# A minibinder against DSCD75, mutation by mutation

The starting design is a 71-residue minibinder that lays its first strand alongside a strand of the target, with helix 3 resting on a largely hydrophobic patch nearby. The target is mesenchymal stem cell protein DSCD75 from Moraxellaceae, possibly just one domain of it.

Target sequence: MVVAGSTIQYRKRIRAFEKVTLKTKIVGIDARWMYIEQSMWVKGKPCSSALLRTGVTEGGRVIDTSRVLTALGQSEWELPPTGYVAEWIVSDADRPWPPVA

Starting design: NPREVELTFYIPNPKEIAKELKKEIAKLPKKKAKLAKKILKEYEKAAKKDPKSAEAENTKLAVLILLAAPN

The two are predicted to dock like this:
Amino acid sequence: MVVAGSTIQYRKRIRAFEKVTLKTKIVGIDARWMYIEQSMWVKGKPCSSALLRTGVTEGGRVIDTSRVLTALGQSEWELPPTGYVAEWIVSDADRPWPPVA
Amino acid sequence: NPREVELTFYIPNPKEIAKELKKEIAKLPKKKAKLAKKILKEYEKAAKKDPKSAEAENTKLAVLILLAAPN
């Protein structure tokens, strides 16, 4: 498995010995990637939020999400990216490769 | 139905994370639980060396994705 990209918001520092809740949710699936939102919360207040572009690898290659979903018995599950996830996908596609700077 | 998965732990505490993952894995069907337990074992091994390593983070994430996906 690989994380092919991410965007992270940091709003509040988490101190040592604080009780942290890590929330994880699948927020989008396209032909190649599963998009995961992970957030960290302390005392019911959000401290950070990440959106991750993830892929399952086989022999060093990212396999189609249709194969992943079939292996999980979820071949009919559809979760097209919407909202901020869809907007991030569009804006991230405009980032130059190779990098300009 | 897909789920939002919540783990609660004290940082830095990979043992507490593993304990929470085991608790959530116990709720899974047999076949999915078997796969999740295998990946969790790799998480425990990697996190013992370095809980911030890519291997530790990616195996933790793989278990969380399995937990969050529909059964």

Binder residues V5, L7 and F9 form backbone hydrogen bonds with target T24, L22 and V20, respectively. On helix 3, the binder's L61, L64, I65 and A68 cover target M1, L52, T24, I36 and I26. Both ends of the binder lie near target W77.

Each effect comes from comparing predicted interfaces, so structures and outcomes alike are computed, not measured. Every design adds one binder mutation to the best design so far and is judged against it.

## The two ends of the binder

What does P2→S do in the binder's opening loop? The predicted effect is neutral. Proline rests against target W77. Serine keeps that contact, adds target K25 and I26, and hydrogen-bonds to the I26 backbone, while binder Y10 reaches target F17. These additions bring no clear advantage, and proline stays.

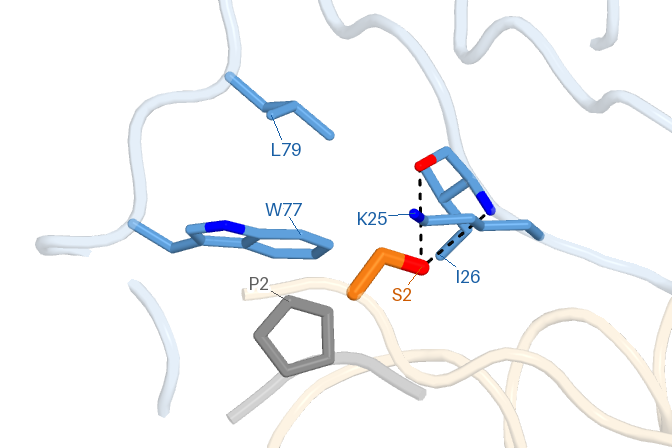
P2→S beside target K25, I26, W77 and L79, with the old side chain gray, the new one orange and target residues blue. In every panel, a dashed line is a polar contact in that particular model; the text counts only contacts that most of the models share.

How does N71→T fare at the other end? It makes no real difference to the prediction. Asparagine has a backbone hydrogen bond with target Q74, whereas threonine only brushes that residue. Binder Y10 again picks up target F17. The terminal bond seems dispensable, but with no gain the mutation is set aside.

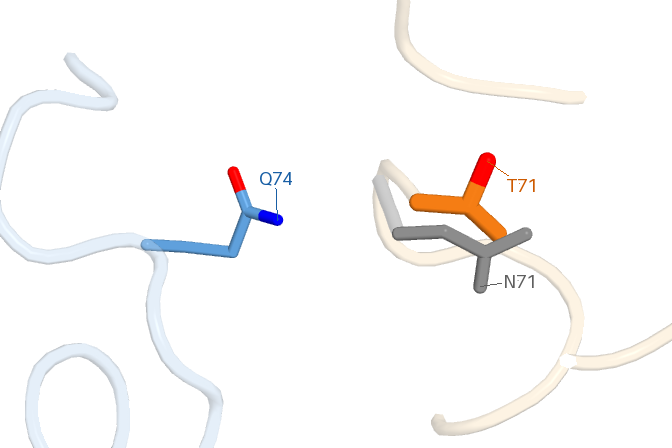
N71→T shown with target Q74.

## The paired strand and its neighboring helix

What happens with L7→F, in the middle of strand 1? The predicted effect is neutral. Phenylalanine makes the same backbone hydrogen bond with target L22 as leucine does. That bond uses main-chain atoms, which may explain why a larger nonpolar side chain is tolerated. It is not adopted.

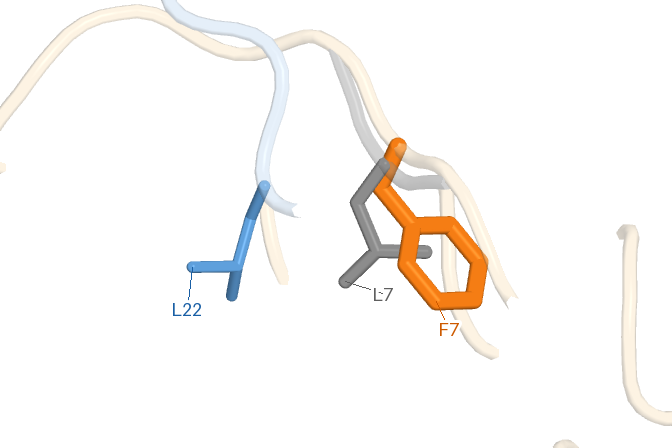
L7→F next to target L22.

What about L61→K on helix 3? Here the predicted effect is negative, and leucine stays. Leucine lies against target M1 and L52, and lysine touches both as well as target V3. All three partners are nonpolar, so the likely cost is placing a charged group where it has less water and nothing to pair with.

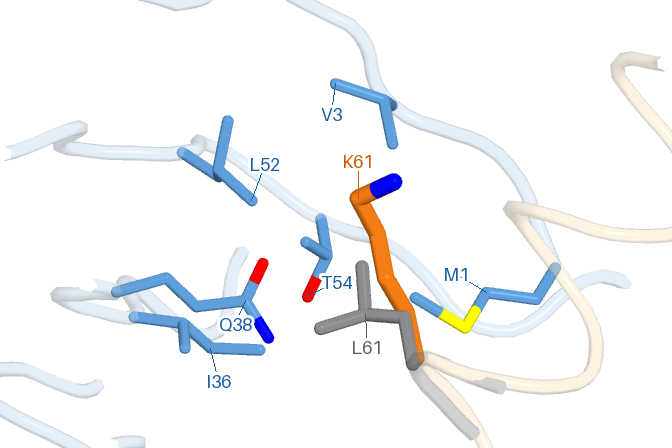
L61→K among target M1, V3, I36, Q38, L52 and T54.

How does L7→I compare with the best design so far? Its predicted effect is neutral. Isoleucine keeps the backbone bond to target L22 and also nestles against that residue, while binder I11 gains a backbone bond with target F17. Branched side chains like this suit strands, yet the extra contacts earn nothing and leucine remains.

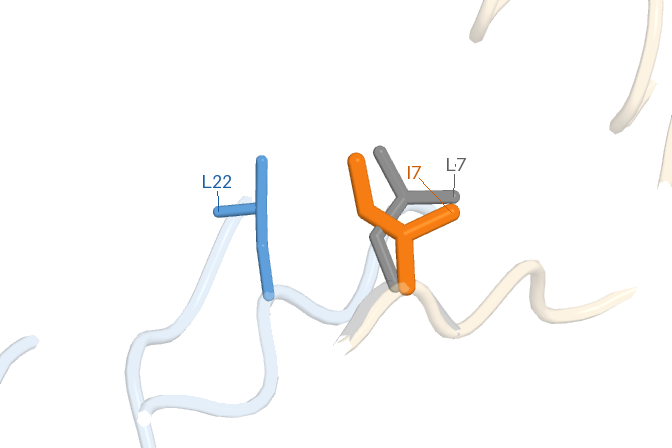
L7→I beside target L22.

What follows from V5→W at the start of the strand? A negative effect is predicted, so valine is retained. Valine's backbone bond with target T24 disappears, and tryptophan only grazes target T24 and K25. The binder shifts, making new contacts with target M1, T57 and L72 but losing the helix 3 contacts of L61 with target L52, L64 with T24 and I65 with M1. The large ring probably does not fit the original arrangement.

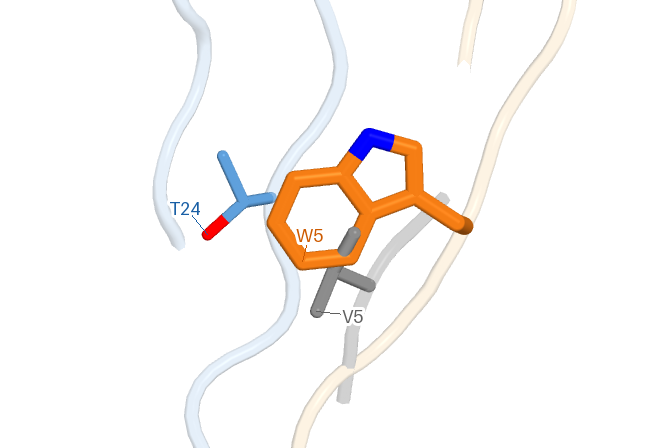
V5→W near target T24.

## Loops and helix 2

What does the charge reversal E4→K do, just before the strand? The predicted effect is neutral. Both side chains lie against target K23, though lysine brings a like charge close to it. The binder moves, trading contacts with target L52 and I36 for others with L72 and T57. Those may compensate, but the contacts do not settle the matter. Glutamate stays.

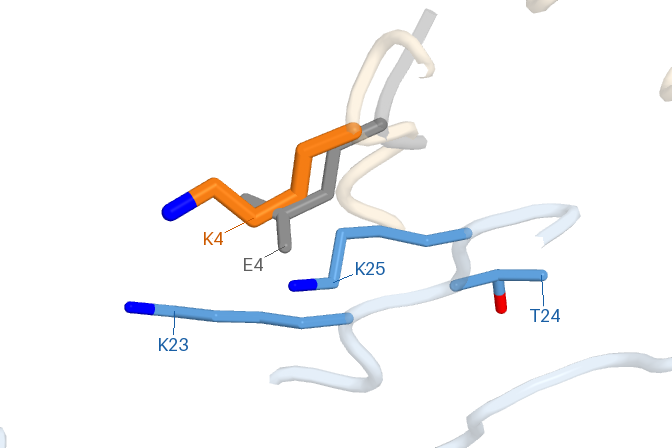
E4→K with target K23, T24 and K25.

How does Y10→N fare in the loop after the strand? The predicted effect is positive, making this the best design so far. Tyrosine leans on target E18 and K19, while asparagine scarcely reaches either, so the contacts do not explain the gain. Perhaps a small polar residue suits this charged edge, or lets the loop turn more easily. N10 is carried forward.

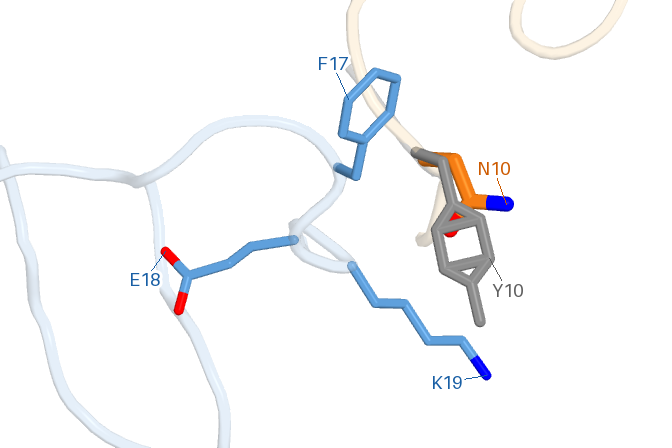
Y10→N beside target F17, E18 and K19.

What comes of K32→R on helix 2? The prediction is essentially unchanged. Lysine has no lasting contact with the target, whereas the longer arginine touches target L72 and hydrogen-bonds to its backbone. An exposed bond like this competes with water and may be worth little. The mutation is not kept.

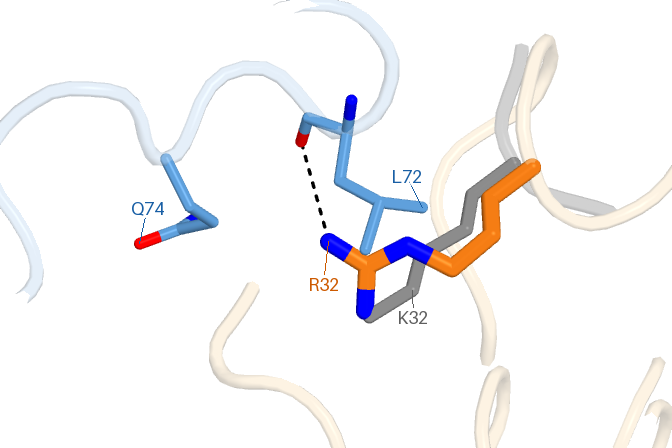
K32→R near target L72 and Q74.

And R3→K, in the opening loop? Its predicted effect is neutral, leaving arginine in place. Both residues are positively charged and only skim target T24 and K25, so little changes locally. Farther along, binder I11 gains a backbone bond with target E18, without evident benefit.

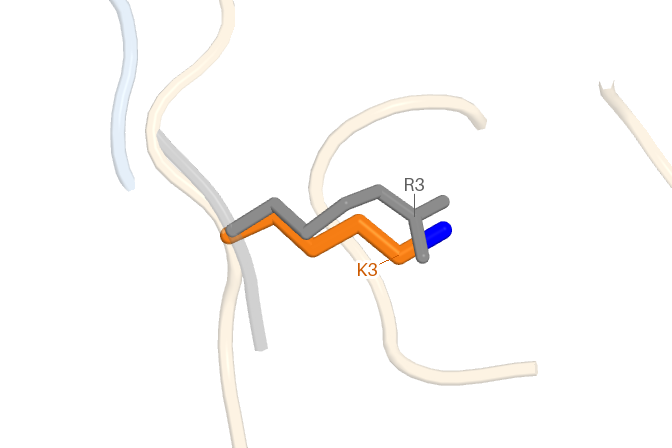
R3→K, with no target residue close enough to be drawn.

## Across strand 1 and helix 3

What does T8→V do within the strand? The predicted effect is negative. Threonine touches target K19 and hydrogen-bonds to target T21. Valine has a similar shape but no hydroxyl, and merely rests against target T21 and K23. The binder shifts, with P2 leaving target W77, L61 leaving L52 and I65 leaving M1, although other contacts form. The hydroxyl plausibly helps align the strands, and threonine stays.

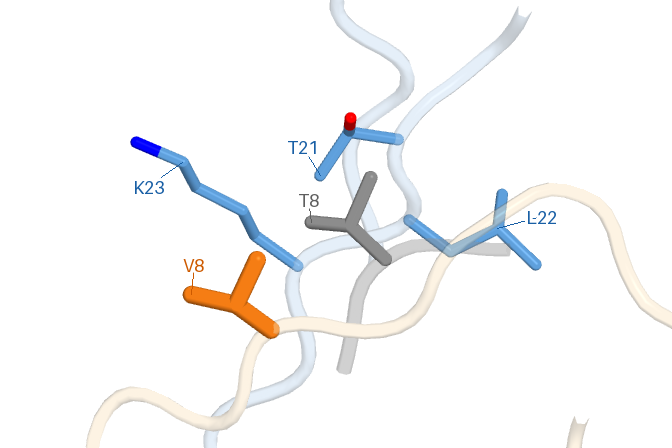
T8→V with target T21, L22 and K23, the old binder laid onto the new pose.

How does L64→Y fare on helix 3? It has a negative predicted effect and is dropped. Tyrosine contacts target T24 just as leucine does, but its binder neighbors suffer: L61 loses target L52, and I65 loses target M1 and I36. New contacts with target K19, L72 and L79 do not make up the difference. The bulkier ring may keep the helix from seating closely.

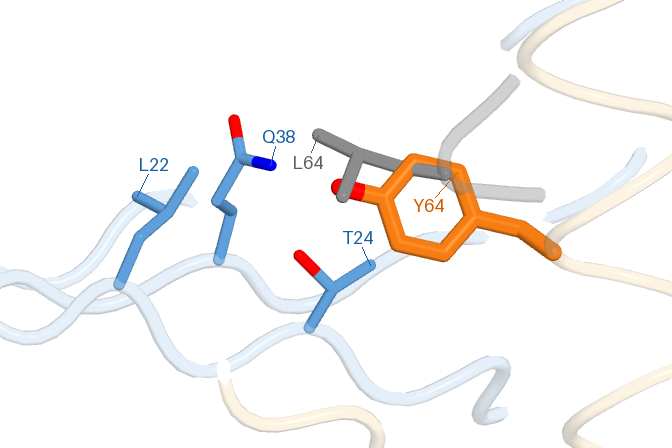
L64→Y among target L22, T24 and Q38.

What happens with N58→L, earlier in the same helix? The predicted effect is strongly negative. In the best design so far, asparagine hydrogen-bonds to the backbone of target M1. Leucine cannot make that side-chain bond and meets target L22 instead. The binder shifts and its L61 loses target M1 and L52, even as its I11 gains backbone bonds with target F17 and E18. Asparagine, which is retained, may hold the helix in position.

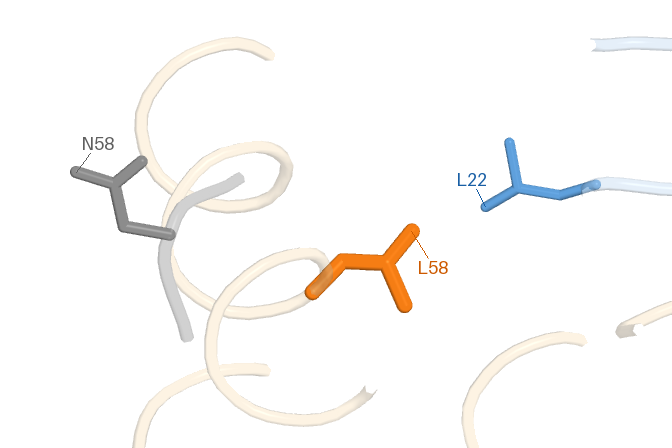
N58→L near target L22, the old binder laid onto the new pose.

What about F9→W at the end of the strand? The effect is predicted to be negative, so phenylalanine remains. Both residues make the backbone bond to target V20 and lie against target L22. With tryptophan, however, the binder moves. It gains contacts with target K19, T21 and L79, but loses the salt bridge from its E6 to target K23 and helix 3 contacts with target L52 and M1. The larger ring seems to fit only by displacing the binder.

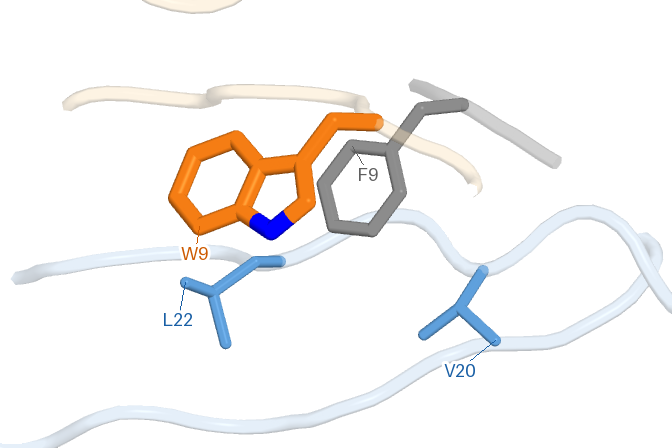
F9→W beside target V20 and L22.

How does L7→Y turn out? A large negative effect is predicted, and leucine stays. Tyrosine keeps the backbone bond to target L22 and also presses against it. Elsewhere, binder E6 loses its salt bridge with target K23, I65 loses target M34, and P2 trades target W77 for L79. Since phenylalanine and isoleucine are tolerated here, the likely problem is a hydroxyl in a nonpolar space, although those two are tested before Y10→N is adopted.

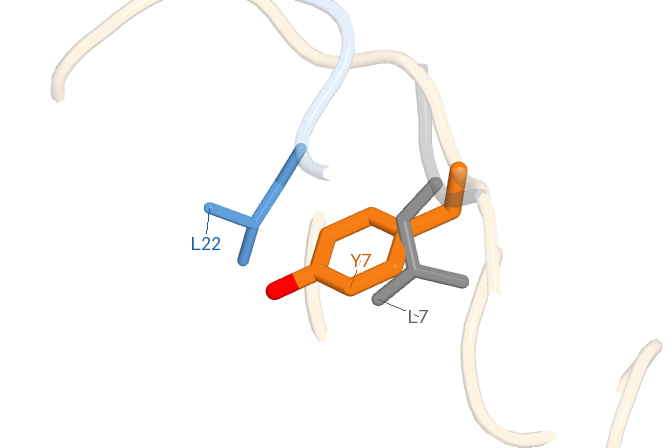
L7→Y next to target L22.

What does N58→S do on helix 3? Its predicted effect is strongly negative, and the mutation is rejected. Asparagine bonds to the backbone of target M1, but the serine design has no reliably predicted placement, so its contacts cannot be read. Taken with the leucine result, this suggests that the position needs both the polarity and the reach of asparagine's amide.

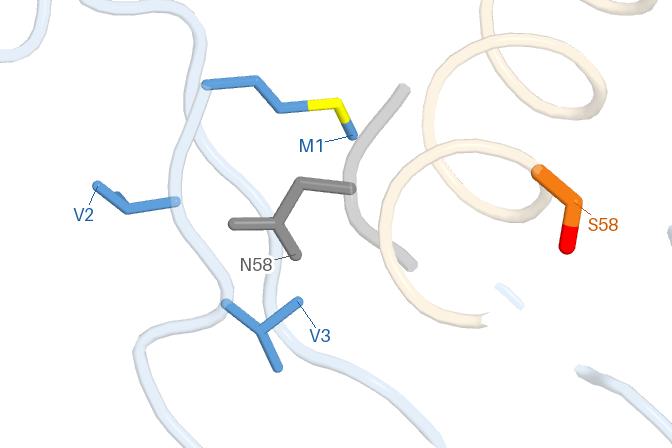
N58→S with target M1, V2 and V3, the variant laid onto the earlier design's pose.

## The edges of the interface

How does I11→S fare in the loop beyond the strand? The predicted effect is positive, and this becomes the best design so far. Isoleucine only brushes target F17 and E18, and serine makes no consistent contact. Binder F9 now settles against target V20, while I65 loses target M34. Replacing a little-used hydrophobic side chain may let the end of the strand sit better, though the contacts give only a hint. S11 is carried forward.

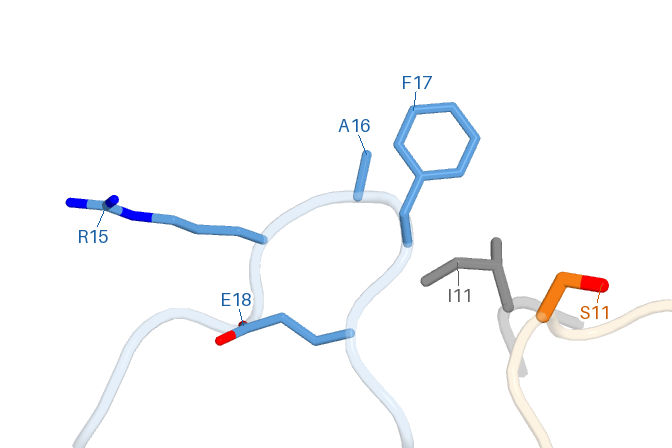
I11→S near target R15, A16, F17 and E18.

What does K37→E do on helix 2? The predicted effect is neutral, and lysine is kept. Neither residue makes a lasting contact with the target, which probably explains why reversing the charge matters so little.

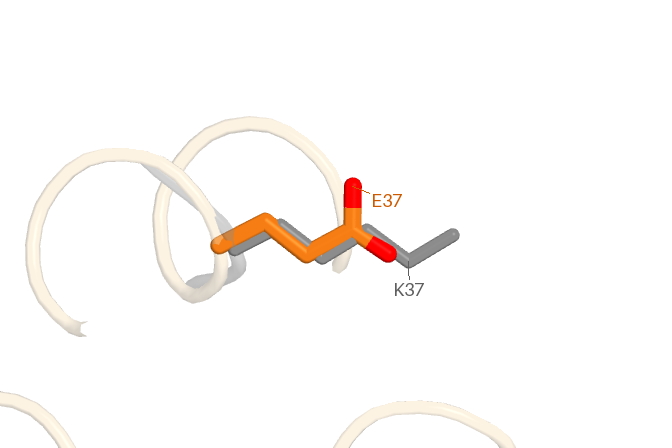
K37→E, with no target residue near enough to be shown.

## The whole interface

The best design overall carries Y10→N and I11→S. Its predicted interface is confident, and its predicted advantage over the starting design is large.

Final design: NPREVELTFNSPNPKEIAKELKKEIAKLPKKKAKLAKKILKEYEKAAKKDPKSAEAENTKLAVLILLAAPN

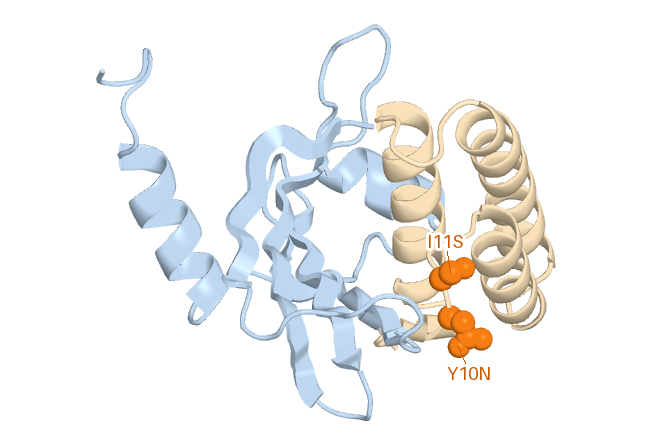
The whole final complex, with the target pale blue, the binder pale orange and the side chains that differ from the start as orange spheres.

The predictions favor a binder strand paired with target V20, L22 and T24. It works best with compact valine at binder position 5, a nonpolar residue at 7 (leucine, isoleucine or phenylalanine), threonine at 8 to bond with target T21, and phenylalanine at 9. Binder E6 adds a salt bridge to target K23.

On helix 3, they favor leucines at 61 and 64, which join I65 and A68 in covering target M1, L52, T24, I36 and I26. Asparagine is strongly preferred to leucine or serine at 58, although its bond to target M1 is not among the final design's main contacts. After the strand, small polar residues are favored at binder positions 10 and 11, while the substitutions at the termini and on helix 2 change little.

The predictions argue against tryptophan at binder position 5 or 9, tyrosine at 7 or 64, lysine at 61, and removing the hydrogen-bonding group at 8 or 58. They favor a well-seated strand and helix over extra contacts at the edges.